# Shaping a minibinder for a fungal PAS domain protein

The target is a PAS domain-containing protein from Sordariomycetes, possibly a single domain of it: MNPWEESALQVITMDPKDTVHDGIIYPGLYAPSGFDMMSILIRVMARPNPGIELGPIDASCALVMCDLYQEDCPIIYISDPFTELTGYSHSEVIGLNCRFLQAPGGRVGKQSARKHVNKDTLKKMKRAVERNEELAVEVVNFKKNGARFVNVLTMIPVYWDSQTPRYSVGFLAEKTW

The starting design is a 63-residue minibinder: SIALEALYVLQDVINEARRQGEVFSYEITDELIRRVKDFIADGLTDLTALRQELEDYLKEAFA

A model of the two together, with the target as the first chain:
Amino acid sequence: MNPWEESALQVITMDPKDTVHDGIIYPGLYAPSGFDMMSILIRVMARPNPGIELGPIDASCALVMCDLYQEDCPIIYISDPFTELTGYSHSEVIGLNCRFLQAPGGRVGKQSARKHVNKDTLKKMKRAVERNEELAVEVVNFKKNGARFVNVLTMIPVYWDSQTPRYSVGFLAEKTW
Amino acid sequence: SIALEALYVLQDVINEARRQGEVFSYEITDELIRRVKDFIADGLTDLTALRQELEDYLKEAFA
């Protein structure tokens, strides 16, 4: 029996309604998500084969997490700075694929999406996802109010419980230079 | 907060080990997670002691 299974059993006997085992709440990162974001972030920090240098990871990071095991890799978590940057709330983005940022108003049509995003950038993003590789790109995105910005995007695959990555964590920053 | 400062300490320790050429395994990463979570859960605030504990663990783990 793995040590974490014993901890889970203890939590179940105390409060069977709550399956999340991380009781630590950090402003803007964990509450009220229920995800063990501390463990996810440390796995990003301490990943075995980092190809991309990351800056400090803290509550100020505009962060999005996607579930790679679900069809079309839906968003399952965003940080408060993600909302501050993009204007989109949690309820508006959970369940969507991140491509929705690539067109004004979140409407991604064949012609609209291709007009706003460089084809070579789209190829790099597709390849990285298919190969479970880290990616750092600049990609045109649109805020909820329609404002165009260049997203300095870093995507990191996160291995949770197998040799296939479970999550993709994206760090977003607006290019201001 | 102390939890955020603990993450900064851990990130510094990880980055230094990488500069020295060390490669992390998932087993090592899981132990780092456990130690940081225990520090926070125990209400500890001595970040210098945390750094020393993490560095000592990694020295042993990479030996």

The site centers on a target helix that presents nonpolar M38, I42, M45 and A46 alongside polar S39 and R43. The surrounding target loops add charged residues, including D36, R47, E53, D58 and D161. The binder lays its first and second helices against this surface.

All structures and binding changes here come from computer scoring of predicted interfaces, not from measurement. Each design makes one replacement in the incumbent, the best binder so far, and is compared with it.

## The second helix against the target helix

The first design makes T29Y, at a binder threonine that nestles against target I42, R43 and A46. Predicted binding is greatly reduced, and the starting design stays the incumbent. The variant cannot be placed reliably on the target, so its contacts are unknown. A tyrosine ring may simply be too large for the space between the helices.

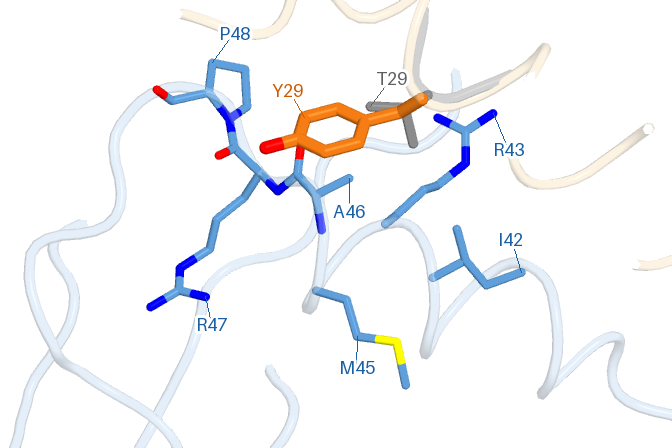
T29Y is overlaid on the earlier pose near target I42, R43 and A46, with the old side chain gray, the new one orange and target residues blue. Each close-up shows one of several predicted models, with close polar atoms joined by dashes; the text counts only contacts that most of the models share.

One turn along, I33Q replaces an isoleucine resting on target S39 and I42. It is predicted to weaken binding and is set aside. Glutamine still touches both and forms hydrogen bonds to target S39 and R43, while the pose shifts. Those bonds probably do not repay the cost of pulling a polar amide out of water.

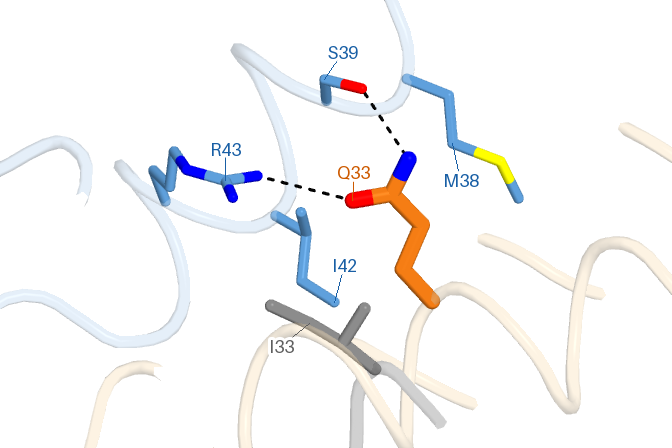
I33Q is shown with target M38, S39, I42 and R43.

K37I replaces a lysine that forms salt bridges with target D22 and D36, hydrogen-bonds to S39 and lies against M38. The design is far inferior by the score, so lysine stays. No dependable pose emerges, but a short, uncharged isoleucine cannot supply those polar interactions, which likely accounts for the loss.

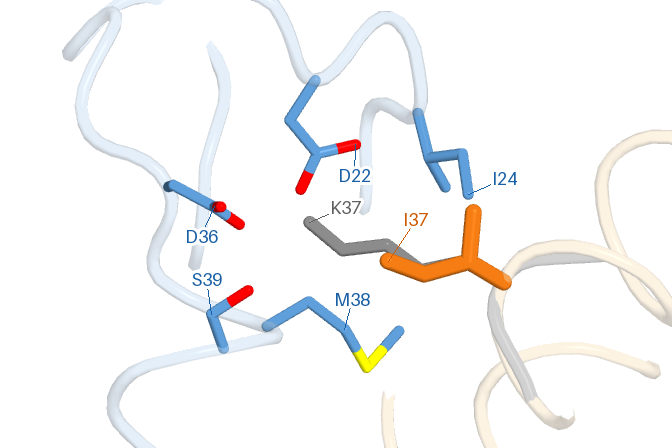
K37I is overlaid on the earlier pose beside target D22, D36, M38 and S39.

## Around target I25 and M38

On the binder's first helix, A3S adds a hydroxyl to an alanine that touches the target's Y26. It is predicted to boost binding and becomes the incumbent. Serine hydrogen-bonds to target D22 and contacts I25. The pose also shifts, bringing binder Y26 against target D161 and S162, and binder I33 against target R43. The benefit could come from the local bond or from this repositioning.

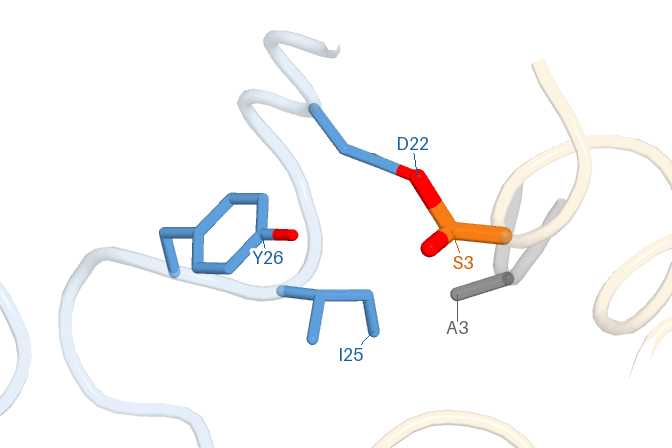
A3S appears with target D22, I25 and Y26.

V36L lengthens a second-helix side chain that leans on target M38. Predicted binding is improved, and leucine is carried forward alongside S3. It meets the same methionine, while binder I40 loses touch with target I25. A snugger fit is possible, but the contacts do not explain the gain.

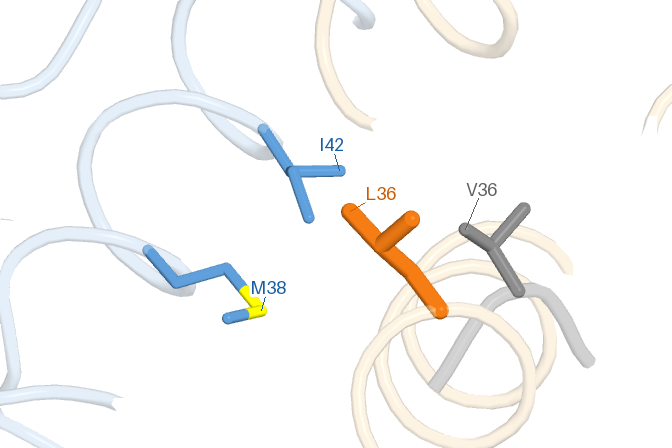
V36L is shown beside target M38 and I42.

## The first helix along the E53 to D58 loop

Q11M replaces a glutamine that rests on target M45 and hydrogen-bonds to the backbone of target I57. This is predicted to diminish binding sharply, and glutamine is kept. Methionine reaches target L41, I42, M45 and I57, but the pose moves and binder L4 and L7 lose contact with target D58. Extra nonpolar packing apparently cannot stand in for a hydrogen bond that aligns the helix with the loop.

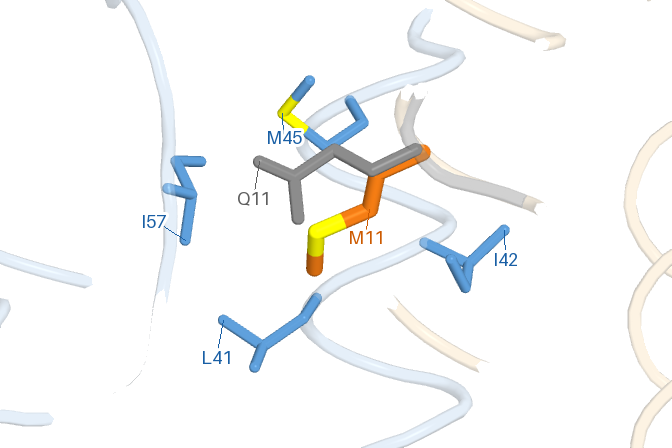
Q11M is shown among target L41, I42, M45 and I57, with the old binder laid onto the new pose.

Y8W exchanges a tyrosine that lies against target P56 and D58 and hydrogen-bonds to the latter. The result is inferior by the score and is dropped. In a shifted pose, tryptophan still touches D58 but bonds to the target's I57 backbone instead and leaves P56. Tyrosine's shape and hydroxyl seem better matched to this loop.

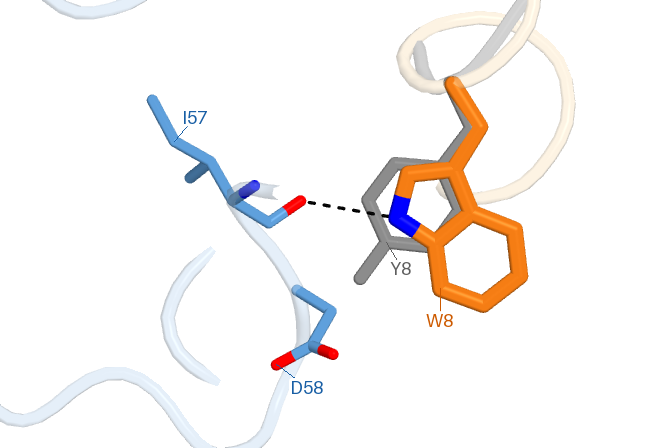
Y8W appears by target I57 and D58, with the old binder laid onto the new pose.

N15K changes an asparagine that has no consistent contact with the target. It is predicted to strengthen binding and joins the incumbent. The lysine only grazes target E53, but opposite charges attract at a distance, so a long, positive side chain could help without a close contact.

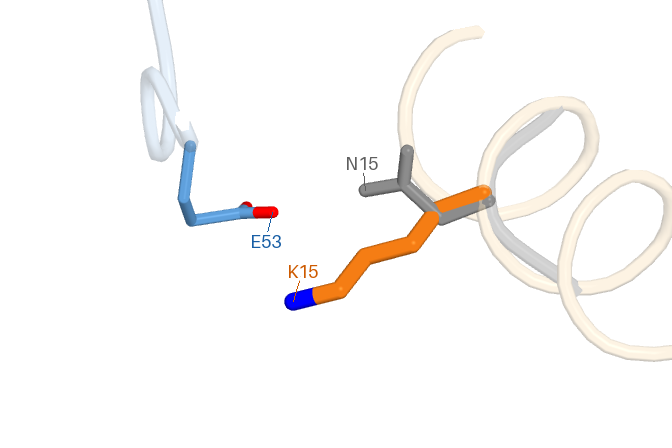
N15K is shown near target E53, with the old binder laid onto the new pose.

## Beside target R43 and R47

Y26F removes the hydroxyl from a binder tyrosine that sits against target R43, W160 and D161. Predicted binding is essentially unchanged, and the incumbent stands. Phenylalanine keeps these neighbors, and its backbone hydrogen-bonds to R43, suggesting that the hydroxyl adds little.

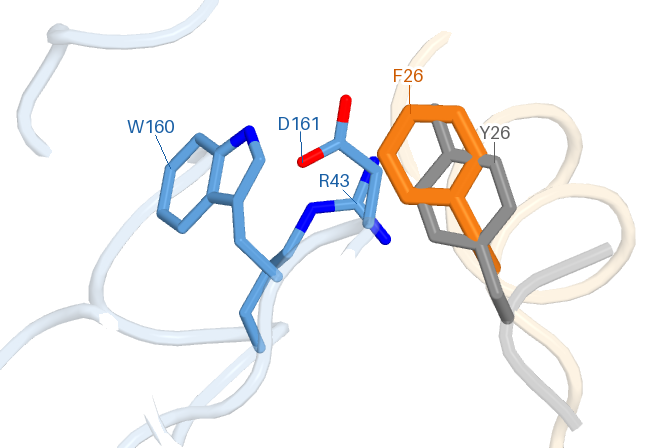
Y26F is shown with target R43, W160 and D161.

R18Q replaces an arginine that hydrogen-bonds to the target's M45 backbone, touches P50 and lies close to the positively charged R47. The design is superior by the score and takes over as incumbent. Glutamine bonds to the backbones of target M45 and R47, and binder K15 now forms a salt bridge with target E53. The neutral amide likely relieves charge repulsion while preserving hydrogen bonding.

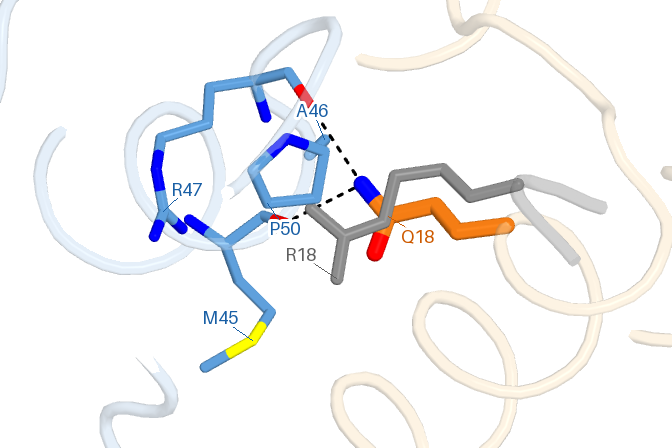
R18Q appears beside target M45, A46, R47 and P50.

## Across the flanking loops and M38

S3Y puts a large ring in place of a serine that by now only brushes target I25. Predicted binding is about the same, so serine remains. Tyrosine finds no lasting partner, although binder I40 gains contact with target L29. This edge position seems to have room for bulk but no use for it.

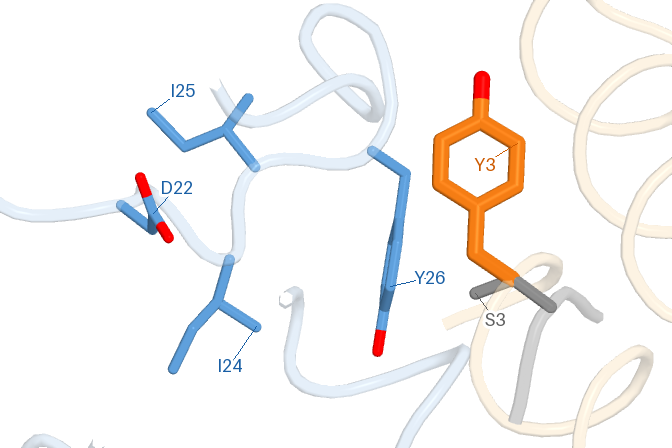
S3Y is shown near target D22, I24, I25 and Y26.

Y26F is tried again in the current incumbent, where the tyrosine touches target R43, W160 and D161 and bonds to R43 through its backbone. The two designs are level by the score, and tyrosine stays. Phenylalanine preserves all these interactions, none of which appears to need the hydroxyl.

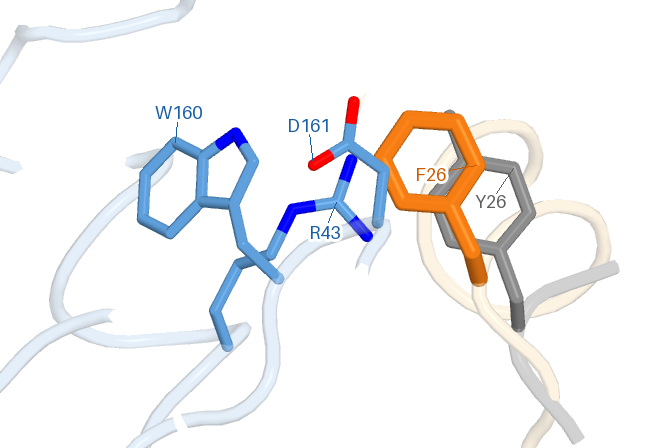
Y26F is drawn against target R43, W160 and D161.

Y8N substitutes a small amide for the ring that covers target P56 and hydrogen-bonds to D58. It is predicted to weaken binding and is not kept. Asparagine makes no sustained contact, and other packing is lost, including binder Q11 against target I57 and binder K15 against target M45. Together with Y8W, this suggests that the position needs both reach and a suitably placed hydrogen-bond donor.

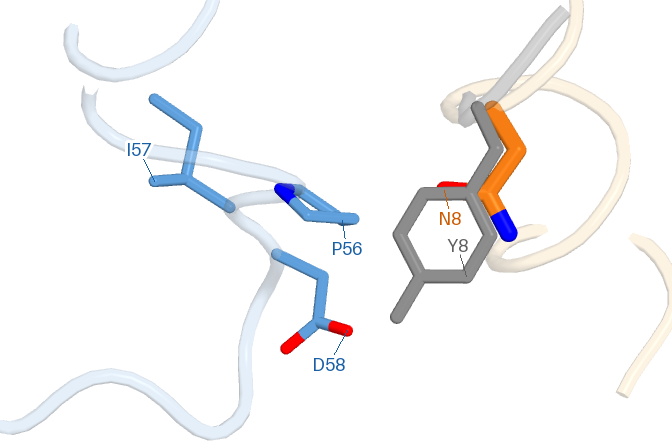
Y8N appears with target P56, I57 and D58.

Y26P places proline near the start of the second helix, removing the ring that meets target R43, W160 and D161. Predicted binding hardly moves, and the incumbent holds. Proline touches only D161 and lacks the backbone bond to R43, while binder V23 picks up target P48. The ring's contacts look dispensable, and proline is often tolerated in a helix's first turn.

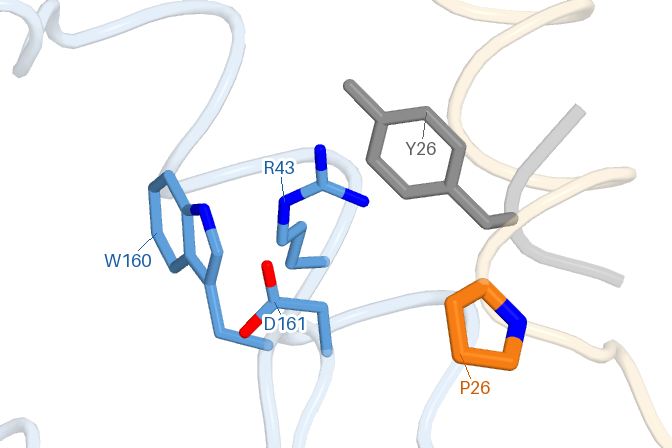
Y26P is shown beside target R43, W160 and D161.

S3A restores the starting alanine where serine lightly touches target I25. The design is comparable by the score, and serine is retained. Alanine has no regular target contact, so whatever serine offered earlier seems to matter little in this background.

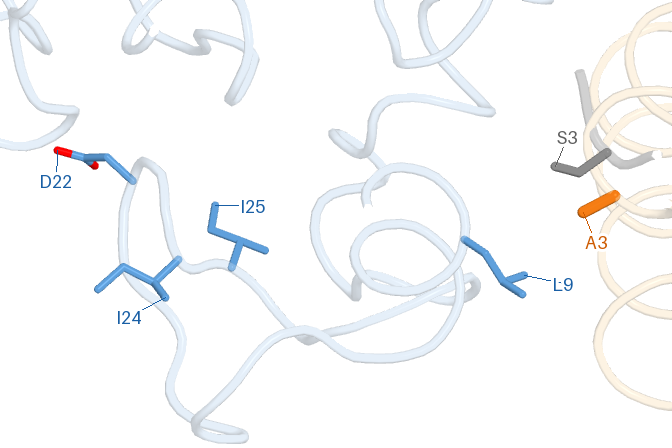
S3A appears near target L9, D22, I24 and I25.

S3T adds a methyl group to the same serine beside target I25. Predicted binding is effectively unchanged, leaving the incumbent in place. Threonine skims the target's Y26 and M38, probably too lightly to make a difference.

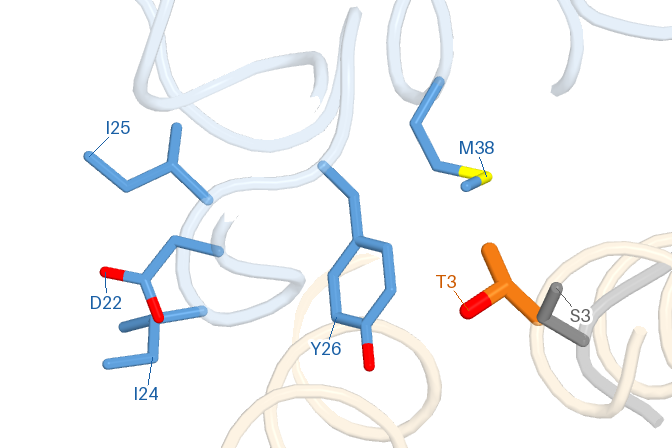
S3T is shown with target D22, I25, Y26 and M38.

Y26K trades the binder ring lying on target R43, W160 and D161 for a flexible, positive side chain. Predicted binding stays about level, and the replacement is not adopted. Lysine touches only D161, without a salt bridge, which fits a position where side-chain identity counts for little.

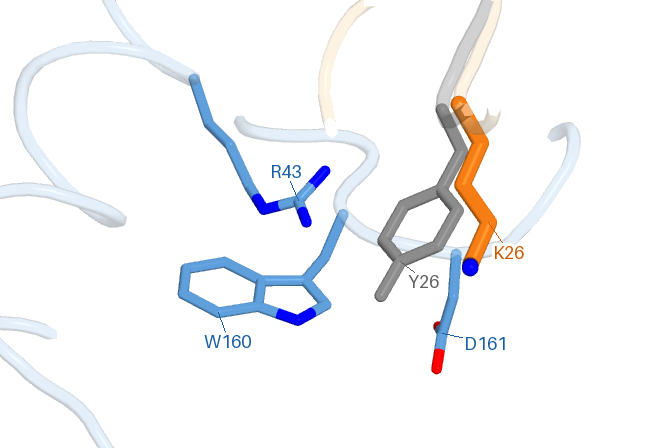
Y26K appears alongside target R43, W160 and D161.

L36V returns the leucine resting on target M38 to the starting valine. The two are roughly tied by the score, so leucine stays. Valine still meets M38; binder I40 loses that methionine, while binder I14 gains target I42. These changes may offset each other, and leucine's earlier advantage appears to depend on the rest of the sequence.

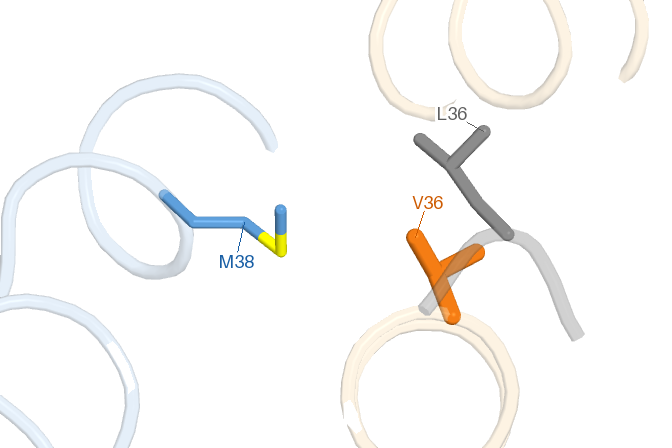
L36V is shown against target M38.

## The whole interface

The best design overall carries A3S, N15K, R18Q and V36L: SISLEALYVLQDVIKEAQRQGEVFSYEITDELIRRLKDFIADGLTDLTALRQELEDYLKEAFA

It is far superior to the start by the score, and its interface is predicted with confidence.

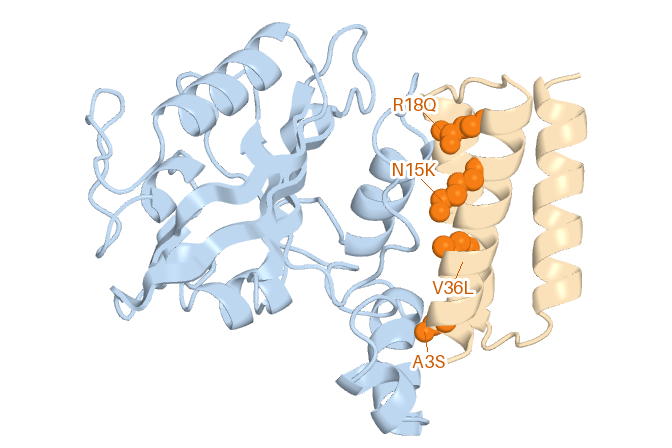
The final complex shows the target in pale blue and the binder in pale orange, with the A3S, N15K, R18Q and V36L side chains as orange spheres.

## What this target wants from a binder

The predictions favor nonpolar packing along the target helix, bordered by well-placed polar groups. Binder L7, L10, I14, F24 and I33 cover target I42, M45 and A46, while binder L36 and I40 cover target M38. Of these, only positions 33 and 36 are varied: isoleucine is preferred to glutamine at 33, and either leucine or valine serves at 36 in the final background.

On the binder's first helix, the favored residues are tyrosine at 8 for target P56 and D58, glutamines at 11 and 18 for the target backbone, and lysine at 15 for target E53. On the second, they are a compact threonine at 29 and a lysine at 37 for target D36 and S39. Binder D30 also pairs with target R43, though its contribution is untested. Binder positions 3 and 26 accept quite different side chains with little predicted effect.

The predictions argue most strongly against a bulky ring at binder position 29 and against exchanging the polar interactions at 11 or 37 for nonpolar side chains. They also disfavor tryptophan or asparagine at 8, and an arginine at 18 beside the target's R47.